The binder covered a broad surface of ThiS, a bacterial sulfur carrier protein, running across its exposed strands, over the adjoining loops and out toward the glycine-rich tail. Hydrophobic side chains lie among charged and polar ones on this face, so a partner has to match both shape and chemistry.

The target sequence was: MKITVNGKSLEISANTTVQQLVEQLDLGHERIAVEHNRHILDPGDFATATIEEGDTLEIVRFVGGG

The starting binder was a 119-residue nanobody (VHH): QLQLVESGGGLVQAGGSLRLSCTASGRTHVMGWFRQGPGKEREFVALINGDGRSAYYADSVKGRFTISRDNAKNTLYLQMNSLKSEDTAVYYCAAFNPTDDIVNMEEYWGKGTRVTVSS

Predicted complex (target, then binder):
Amino acid sequence: MKITVNGKSLEISANTTVQQLVEQLDLGHERIAVEHNRHILDPGDFATATIEEGDTLEIVRFVGGG
Amino acid sequence: QLQLVESGGGLVQAGGSLRLSCTASGRTHVMGWFRQGPGKEREFVALINGDGRSAYYADSVKGRFTISRDNAKNTLYLQMNSLKSEDTAVYYCAAFNPTDDIVNMEEYWGKGTRVTVSS
């Protein structure tokens, strides 16, 4: 399925969760926030938030010191 | 490029309130507030999405701080209530814009505004 992440088109497998996408992008050890379809997710919801065709995500990394 | 200018910092007594503002010189997406206390690393305070309808807060400020934005004025706000001495810090406005790399966003930071909470 085709989605948009940080303004870029990305093809991913059906039934992918936000947590799985984060891991696929090698961000699993980063301090991040995720906006899924205009809603900033609570990190506890990443594992159950299912991504669908045409979804938009913004992933923000909290890098210390800039 | 994009400039962020904070204002509204000052000295306030514990239990008091203060409202910070941040004016952006151009288009912004996700925005947030961060803070750096004396001798500490910069820490997350709050984020807000581009249209202002969804926000996320650090556990230490939930229920006391409210982030908001007025996109007609390109201005981000932080309402701080029930202030504590541990809230003493320089508060930074931040904006995060997409780049050519899907996993990296361009970060813009203000110079900060100082908040001192006295007992």

Every structure described here, and every gain, loss or lack of change in binding, was computed rather than measured. Residues are numbered sequentially along each chain, without an antibody numbering scheme. All mutations were in the binder, and each mutant was made from and compared with the parent, the best design up to that point.

In the starting model, binder F34, F44 and L47 gathered around target F62, while binder V30, F96 and M105 lay against target V60. Binder N49, S54 and Y56 met the region around target I40, and binder I102 rested on target V5, K8 and L10.

Our calculations indicated that F96Y and P98R together favored complex formation. The proline had only grazed target N6 and E58, whereas the long, positive arginine lay along N6 and G7 and formed a salt bridge with E58. The tyrosine kept the ring contact with target V60, and binder Y56 picked up target D42. The charge pair was the most visible gain, but this mutant alone could not divide the credit. Both mutations were carried forward.

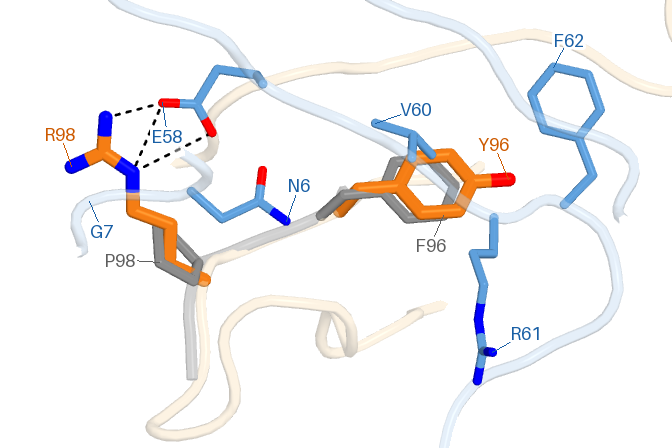
P98R and F96Y beside target N6, G7, E58 and V60, with old side chains in gray, new ones in orange and target residues in blue. Each close-up shows one of several predicted models, with close polar atoms joined by dashes; some don't hold up in repeat predictions, and the text doesn't count them.

In this binder, N49Q was predicted to reduce binding sharply. The asparagine had hydrogen-bonded to target E35 and the backbone of R38 while nestling against I40. The mutant could not be placed reliably on the target. Glutamine carries the same amide one carbon farther out, which suggests that these bonds depended on exact reach. The parent was kept.

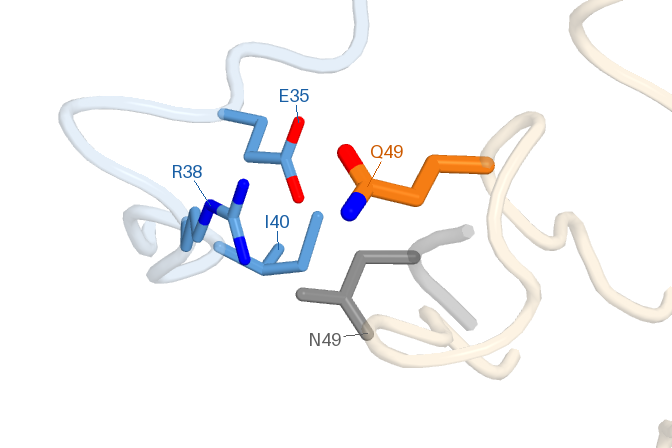
N49Q with target E35, R38 and I40.

V30L with V103T, the models suggested, may have made the binder more potent than its parent. The longer leucine kept target V60 and extended to E58. At binder position 103, valine had touched target L25 and L27; threonine, similar in shape but more polar, retained L25 and made a hydrogen bond from its own backbone to target R61. Either mutation could have been responsible, and both passed into the new parent.

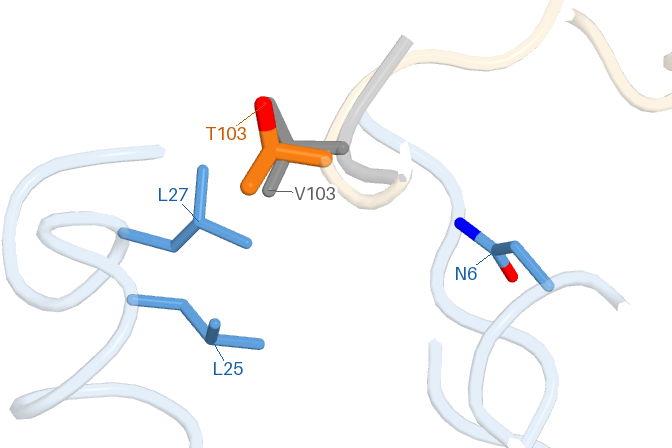
V103T near target N6, L25 and L27.

By our calculations, H29N favored association with the target. The histidine had simply leaned on target E58, while the asparagine formed a hydrogen bond with it. A compact amide may have presented a donor to the carboxylate more easily than the ring did. This mutant became the parent.

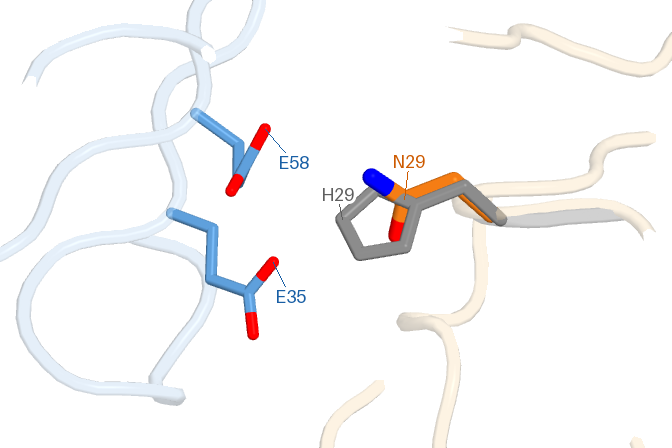
H29N beside target E35 and E58.

N49G reduced predicted binding and was discarded. With no side chain, binder position 49 lost its hydrogen bonds to target E35 and R38 and hardly reached E35 or I40. Binder D51 also ended up near target E35, bringing like charges together. Since lengthening and removing the side chain both did harm, asparagine appeared to suit this site in size as well as polarity.

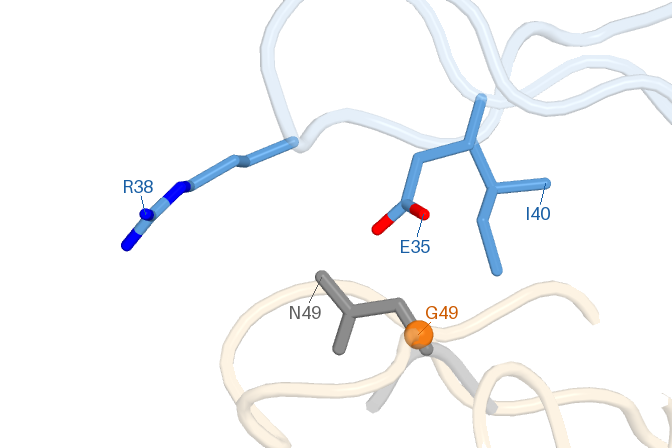
N49G with target E35, R38 and I40.

L30F combined with Y96F was expected to leave the binder less potent than the parent. Binder F30 spread onto target E35 and I40, and binder F96 still met target V60 and F62. Although contacts appeared along the target's tail, binder N29 lost its hydrogen bond to target E58, and binder L47 and N49 eased away from target I40 and E35, respectively. New contacts can come at the expense of established ones, and neither mutation was kept.

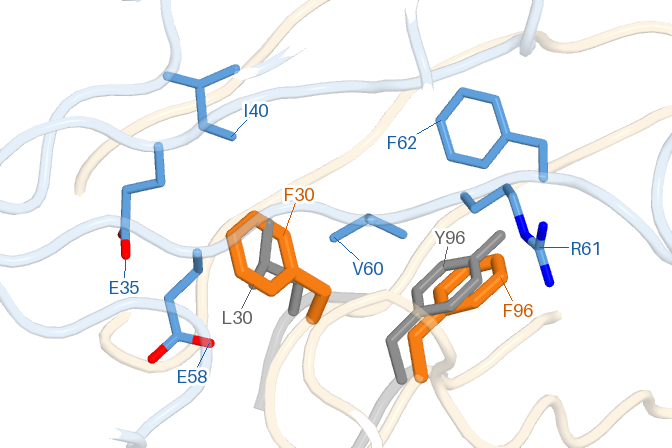
L30F and Y96F among target E35, I40, E58, V60 and F62.

The calculations showed G50A favoring the complex. Neither glycine nor alanine made a lasting contact with the target. Elsewhere, binder L30 gained target I40, while binder N29 lost its hydrogen bond to target E58, so the contacts offered no clear explanation. Alanine restricts the backbone more than glycine and may have steadied the loop next to binder N49. The mutation joined the parent.

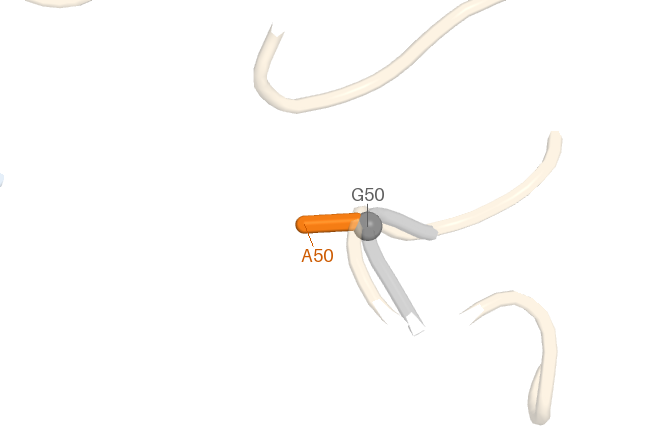
G50A, with no target residue close enough to be drawn.

In this background, Y96F with N104D lowered modelled binding. The aspartate turned a hydrogen bond with target R61 into a salt bridge, and the phenylalanine stayed against target V60 and F62. Binder N29 regained its bond to target E58, while binder L30 let go of target I40. A new salt bridge therefore did not guarantee a better design, though its own effect could not be separated from that of Y96F. The parent stood.

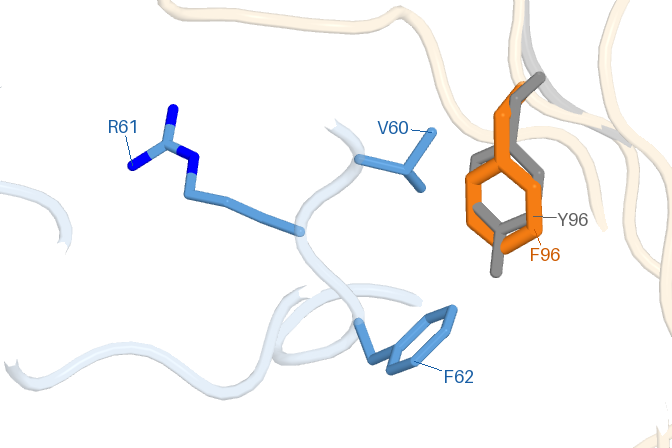
Y96F beside target V60, R61 and F62.

Y56A and R98K together were predicted to render the binder far less potent, and were dropped. Lysine reproduced the arginine's contacts, including the salt bridge with target E58. Alanine, however, only brushed target I40, where the tyrosine had covered I40, D42 and P43. Packing by binder L30, Y96 and T103 also thinned, despite a new salt bridge from binder D100 to target K8. Loss of the broad aromatic ring seemed the likelier cause, but it was not isolated.

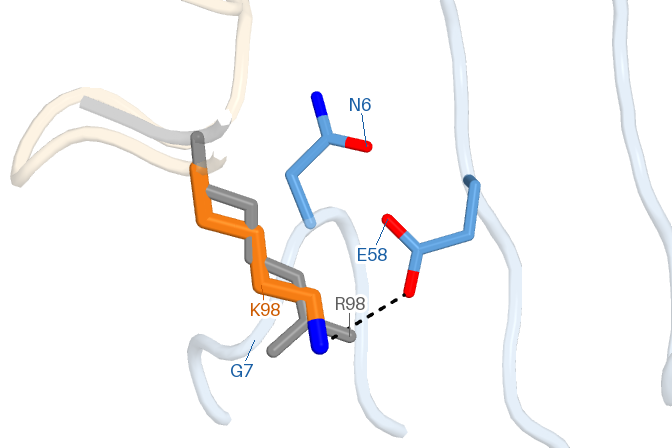
R98K with target N6, G7 and E58.

Our calculations indicated that Y96F on its own disfavored complex formation. Both rings lay against target V60 and F62, so their direct contacts did not account for the difference. Binder N49 lost its packing against target E35 and binder E107 its hydrogen bond to target G64, although binder N29 bonded again to target E58. The hydroxyl may have helped position the surrounding interface, and tyrosine was retained.

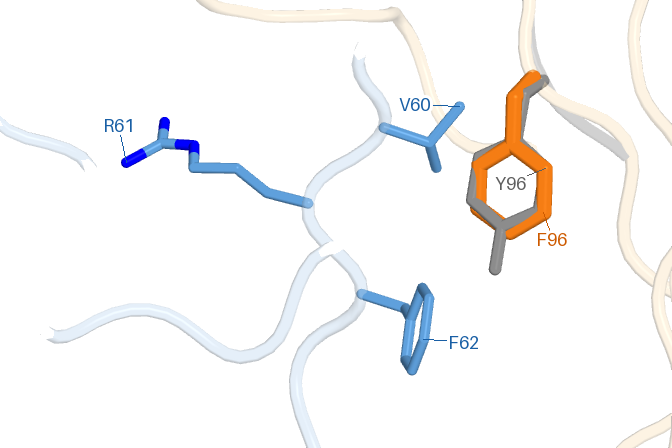
Y96F near target V60, R61 and F62.

L30F alone left predicted binding essentially unaltered. The ring kept the leucine's contacts with target I40, E58 and V60 and added E35, and binder N29 recovered its bond to target E58. In exchange, binder N49 and M105 lost packing against target E35 and N6, respectively. This apparently even trade pointed to Y96F as the liability when the two were combined, albeit in an earlier parent. Leucine stayed.

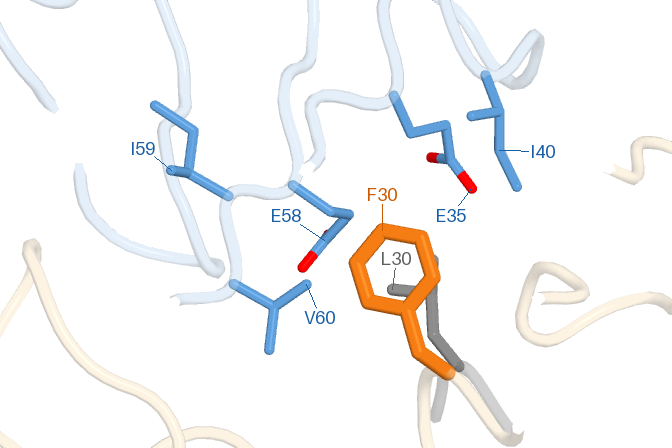
L30F among target E35, I40, E58 and V60.

E107Q was expected to leave the binder about as potent as the parent, and was not adopted. The glutamate had hydrogen-bonded to the backbone of target V63 and G64. Glutamine kept the bond and the packing at V63 but lost the bond to G64, while binder L30 and W109 parted from target V60 and G64, respectively. A neutral amide can also bond to backbone, which may explain why the charge was dispensable.

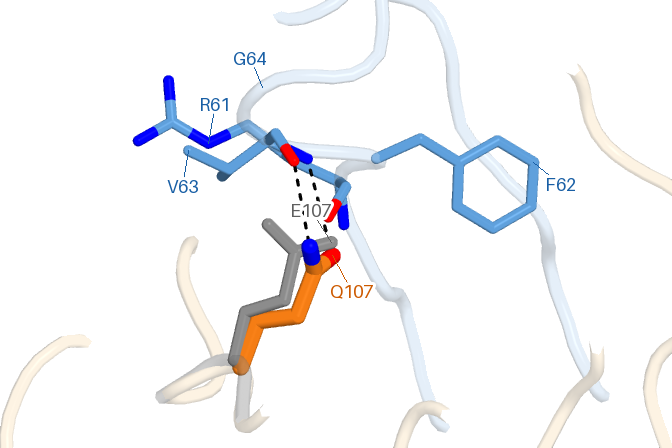
E107Q beside target V63 and G64.

According to the calculations, S54T with T103V strongly disfavored the complex. Binder T54 preserved the serine's contact with target H39 and its bond to the I40 backbone, and also pressed against I40. Binder V103 held target L25 but lost L27. Binder R53 came near the similarly positive target R38, and binder L30, Y96 and M105 each lost packing. The added methyl at binder position 54 may have displaced its loop, but either mutation could have contributed. Both were rejected.

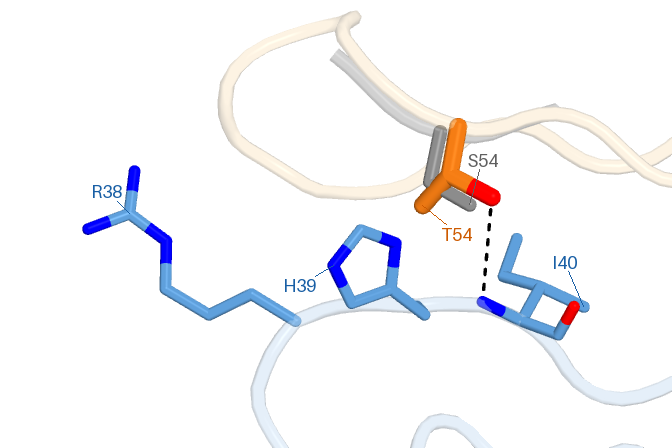
S54T with target R38, H39 and I40.

I48W greatly reduced modelled binding and was set aside. The isoleucine had only skimmed target I40, and the tryptophan found no stable partner on the target. The whole binder shifted, pulling its L30 off target I40 and V60 and its L47 off I40. Binder E41 gained a salt bridge with target R31, but binder D51 approached the like charge of target E58. The bulky ring probably disturbed the framework supporting the interface.

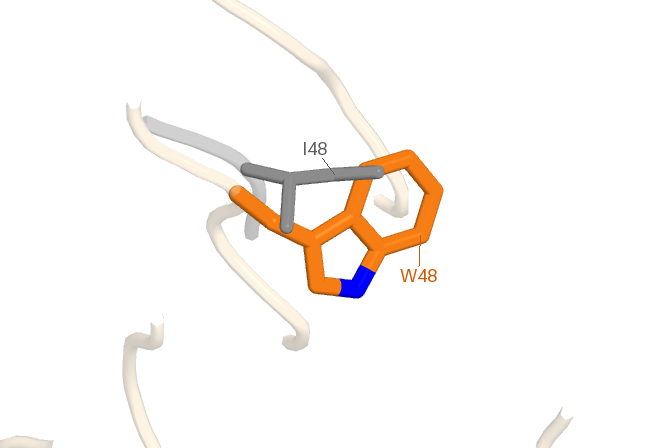
I48W, with the old binder laid onto the new pose and no target residue close enough to be drawn.

L30I, the models suggested, may have made the binder less potent. Leucine had spanned target I40, E58 and V60, whereas isoleucine reached only V60, as the original valine had. Binder L47 also lost target I40. Isoleucine and valine both branch next to the backbone, while leucine and phenylalanine carry their bulk farther out, apparently a better shape for bridging this site. The parent was unchanged.

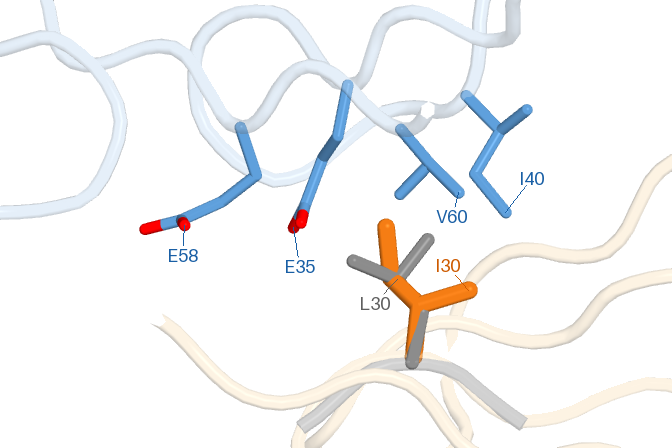
L30I near target I40, E58 and V60.

Our calculations indicated that L47R with S54R heavily disfavored complex formation, and no dependable bound arrangement emerged. In the parent, binder L47 had lain against the hydrophobic target residues I40 and F62, and the small binder S54 had fitted beside target H39. Arginine could have buried a charge at the first site or crowded the second. Neither was kept.

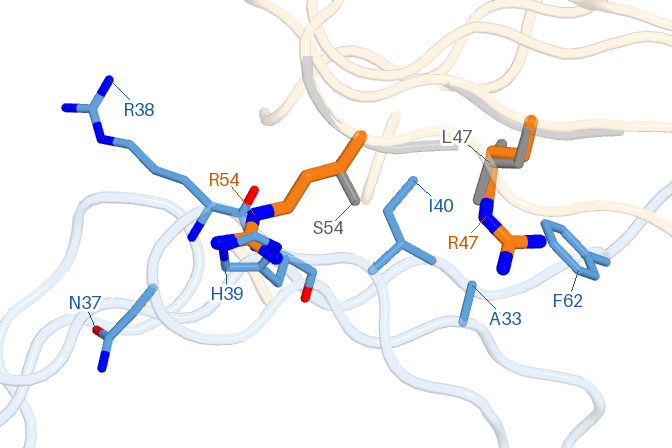
L47R and S54R, laid onto the earlier design's pose, near target R38, H39, I40 and F62.

In this binder, Y96F with E107Y was predicted to weaken binding. Binder Y107 left target V63 and G64 for R61, resting on it and bonding to its backbone, while binder F96 kept target V60 but lost F62. Hydrogen bonds gained by binder N29 and T103 came alongside packing lost by binder N49 and M105. Because Y96F was unfavorable alone, the effect of E107Y remained uncertain. The parent was retained.

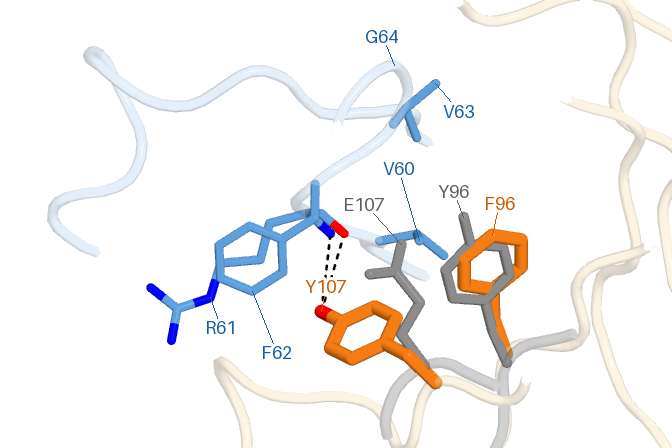
E107Y and Y96F along target V60, R61, F62, V63 and G64.

I48Y with N104S was expected to make the binder much less potent, and was discarded. The mutant's placement was too uncertain for contacts to be assigned. Serine may have been too short to keep the asparagine's hydrogen bond with target R61. The result also echoed I48W, hinting that binder position 48 had little room for an aromatic ring.

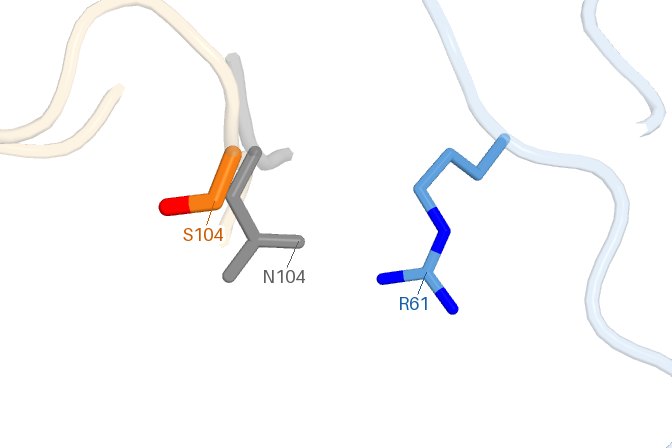
N104S beside target R61.

By our calculations, R98G strongly disfavored association. Glycine gave up the contacts with target N6 and G7 and the salt bridge with E58, and binder L30, Y96 and M105 lost target V60, F62 and E58, respectively. A long, positive side chain seemed to anchor this loop, since arginine and lysine made contacts that proline and glycine did not. Arginine was kept.

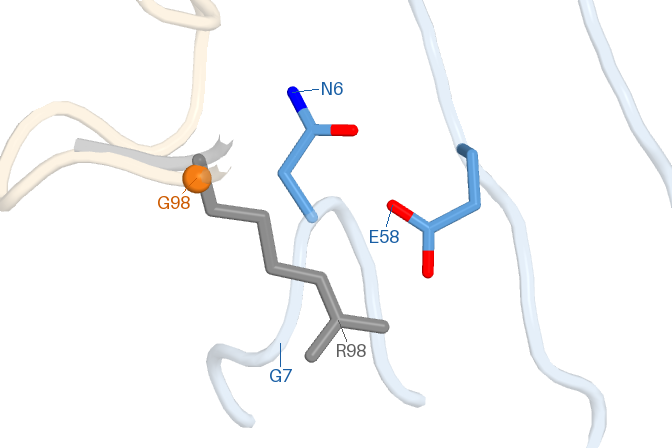
R98G with target N6, G7 and E58.

The best design overall was the parent established by G50A. It carried H29N, V30L, G50A, F96Y, P98R and V103T, had a confidently modelled interface, and was predicted to be a far better binder than the starting nanobody.

Its sequence was: QLQLVESGGGLVQAGGSLRLSCTASGRTNLMGWFRQGPGKEREFVALINADGRSAYYADSVKGRFTISRDNAKNTLYLQMNSLKSEDTAVYYCAAYNRTDDITNMEEYWGKGTRVTVSS

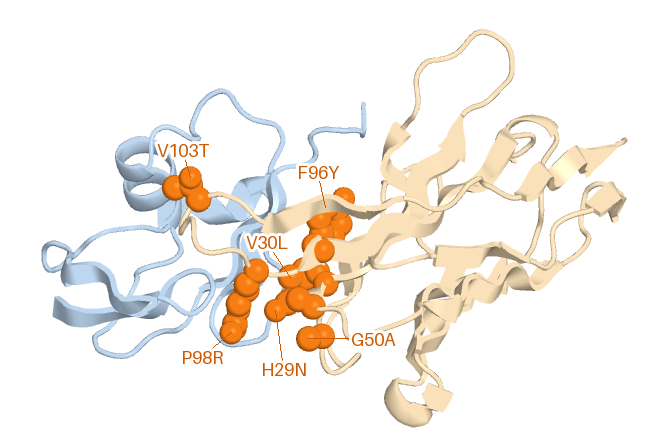
The whole final complex, with the target in pale blue, the binder in pale orange and the side chains that differ from the start as orange spheres.

Against this target, the predictions favored hydrophobic cover over I40, V60 and F62, supplied by binder L30, F34, F44, L47, Y56 and Y96. Binder position 30 accepted leucine or phenylalanine, and position 96 preferred tyrosine to phenylalanine. Around that core, they favored well-fitted polar residues on the binder: arginine at 98 for target E58, asparagine at 49 for target E35 and the R38 backbone, and asparagine over histidine at 29. Alanine outperformed glycine at binder position 50 without steadily touching the target, and either glutamate or glutamine at 107 served the target's tail. Binder S54, Y56, T103 and N104 belonged to the favored design, although they, like L47, were varied only in pairs.

The predictions argued against aromatic bulk at binder position 48, a longer or absent side chain at 49, branching next to the backbone at 30 and glycine at 98. Less certainly, they also argued against arginine at 47 or 54 and removal of the ring at 56. An added contact or salt bridge was no assurance of a predicted gain when packing elsewhere gave way.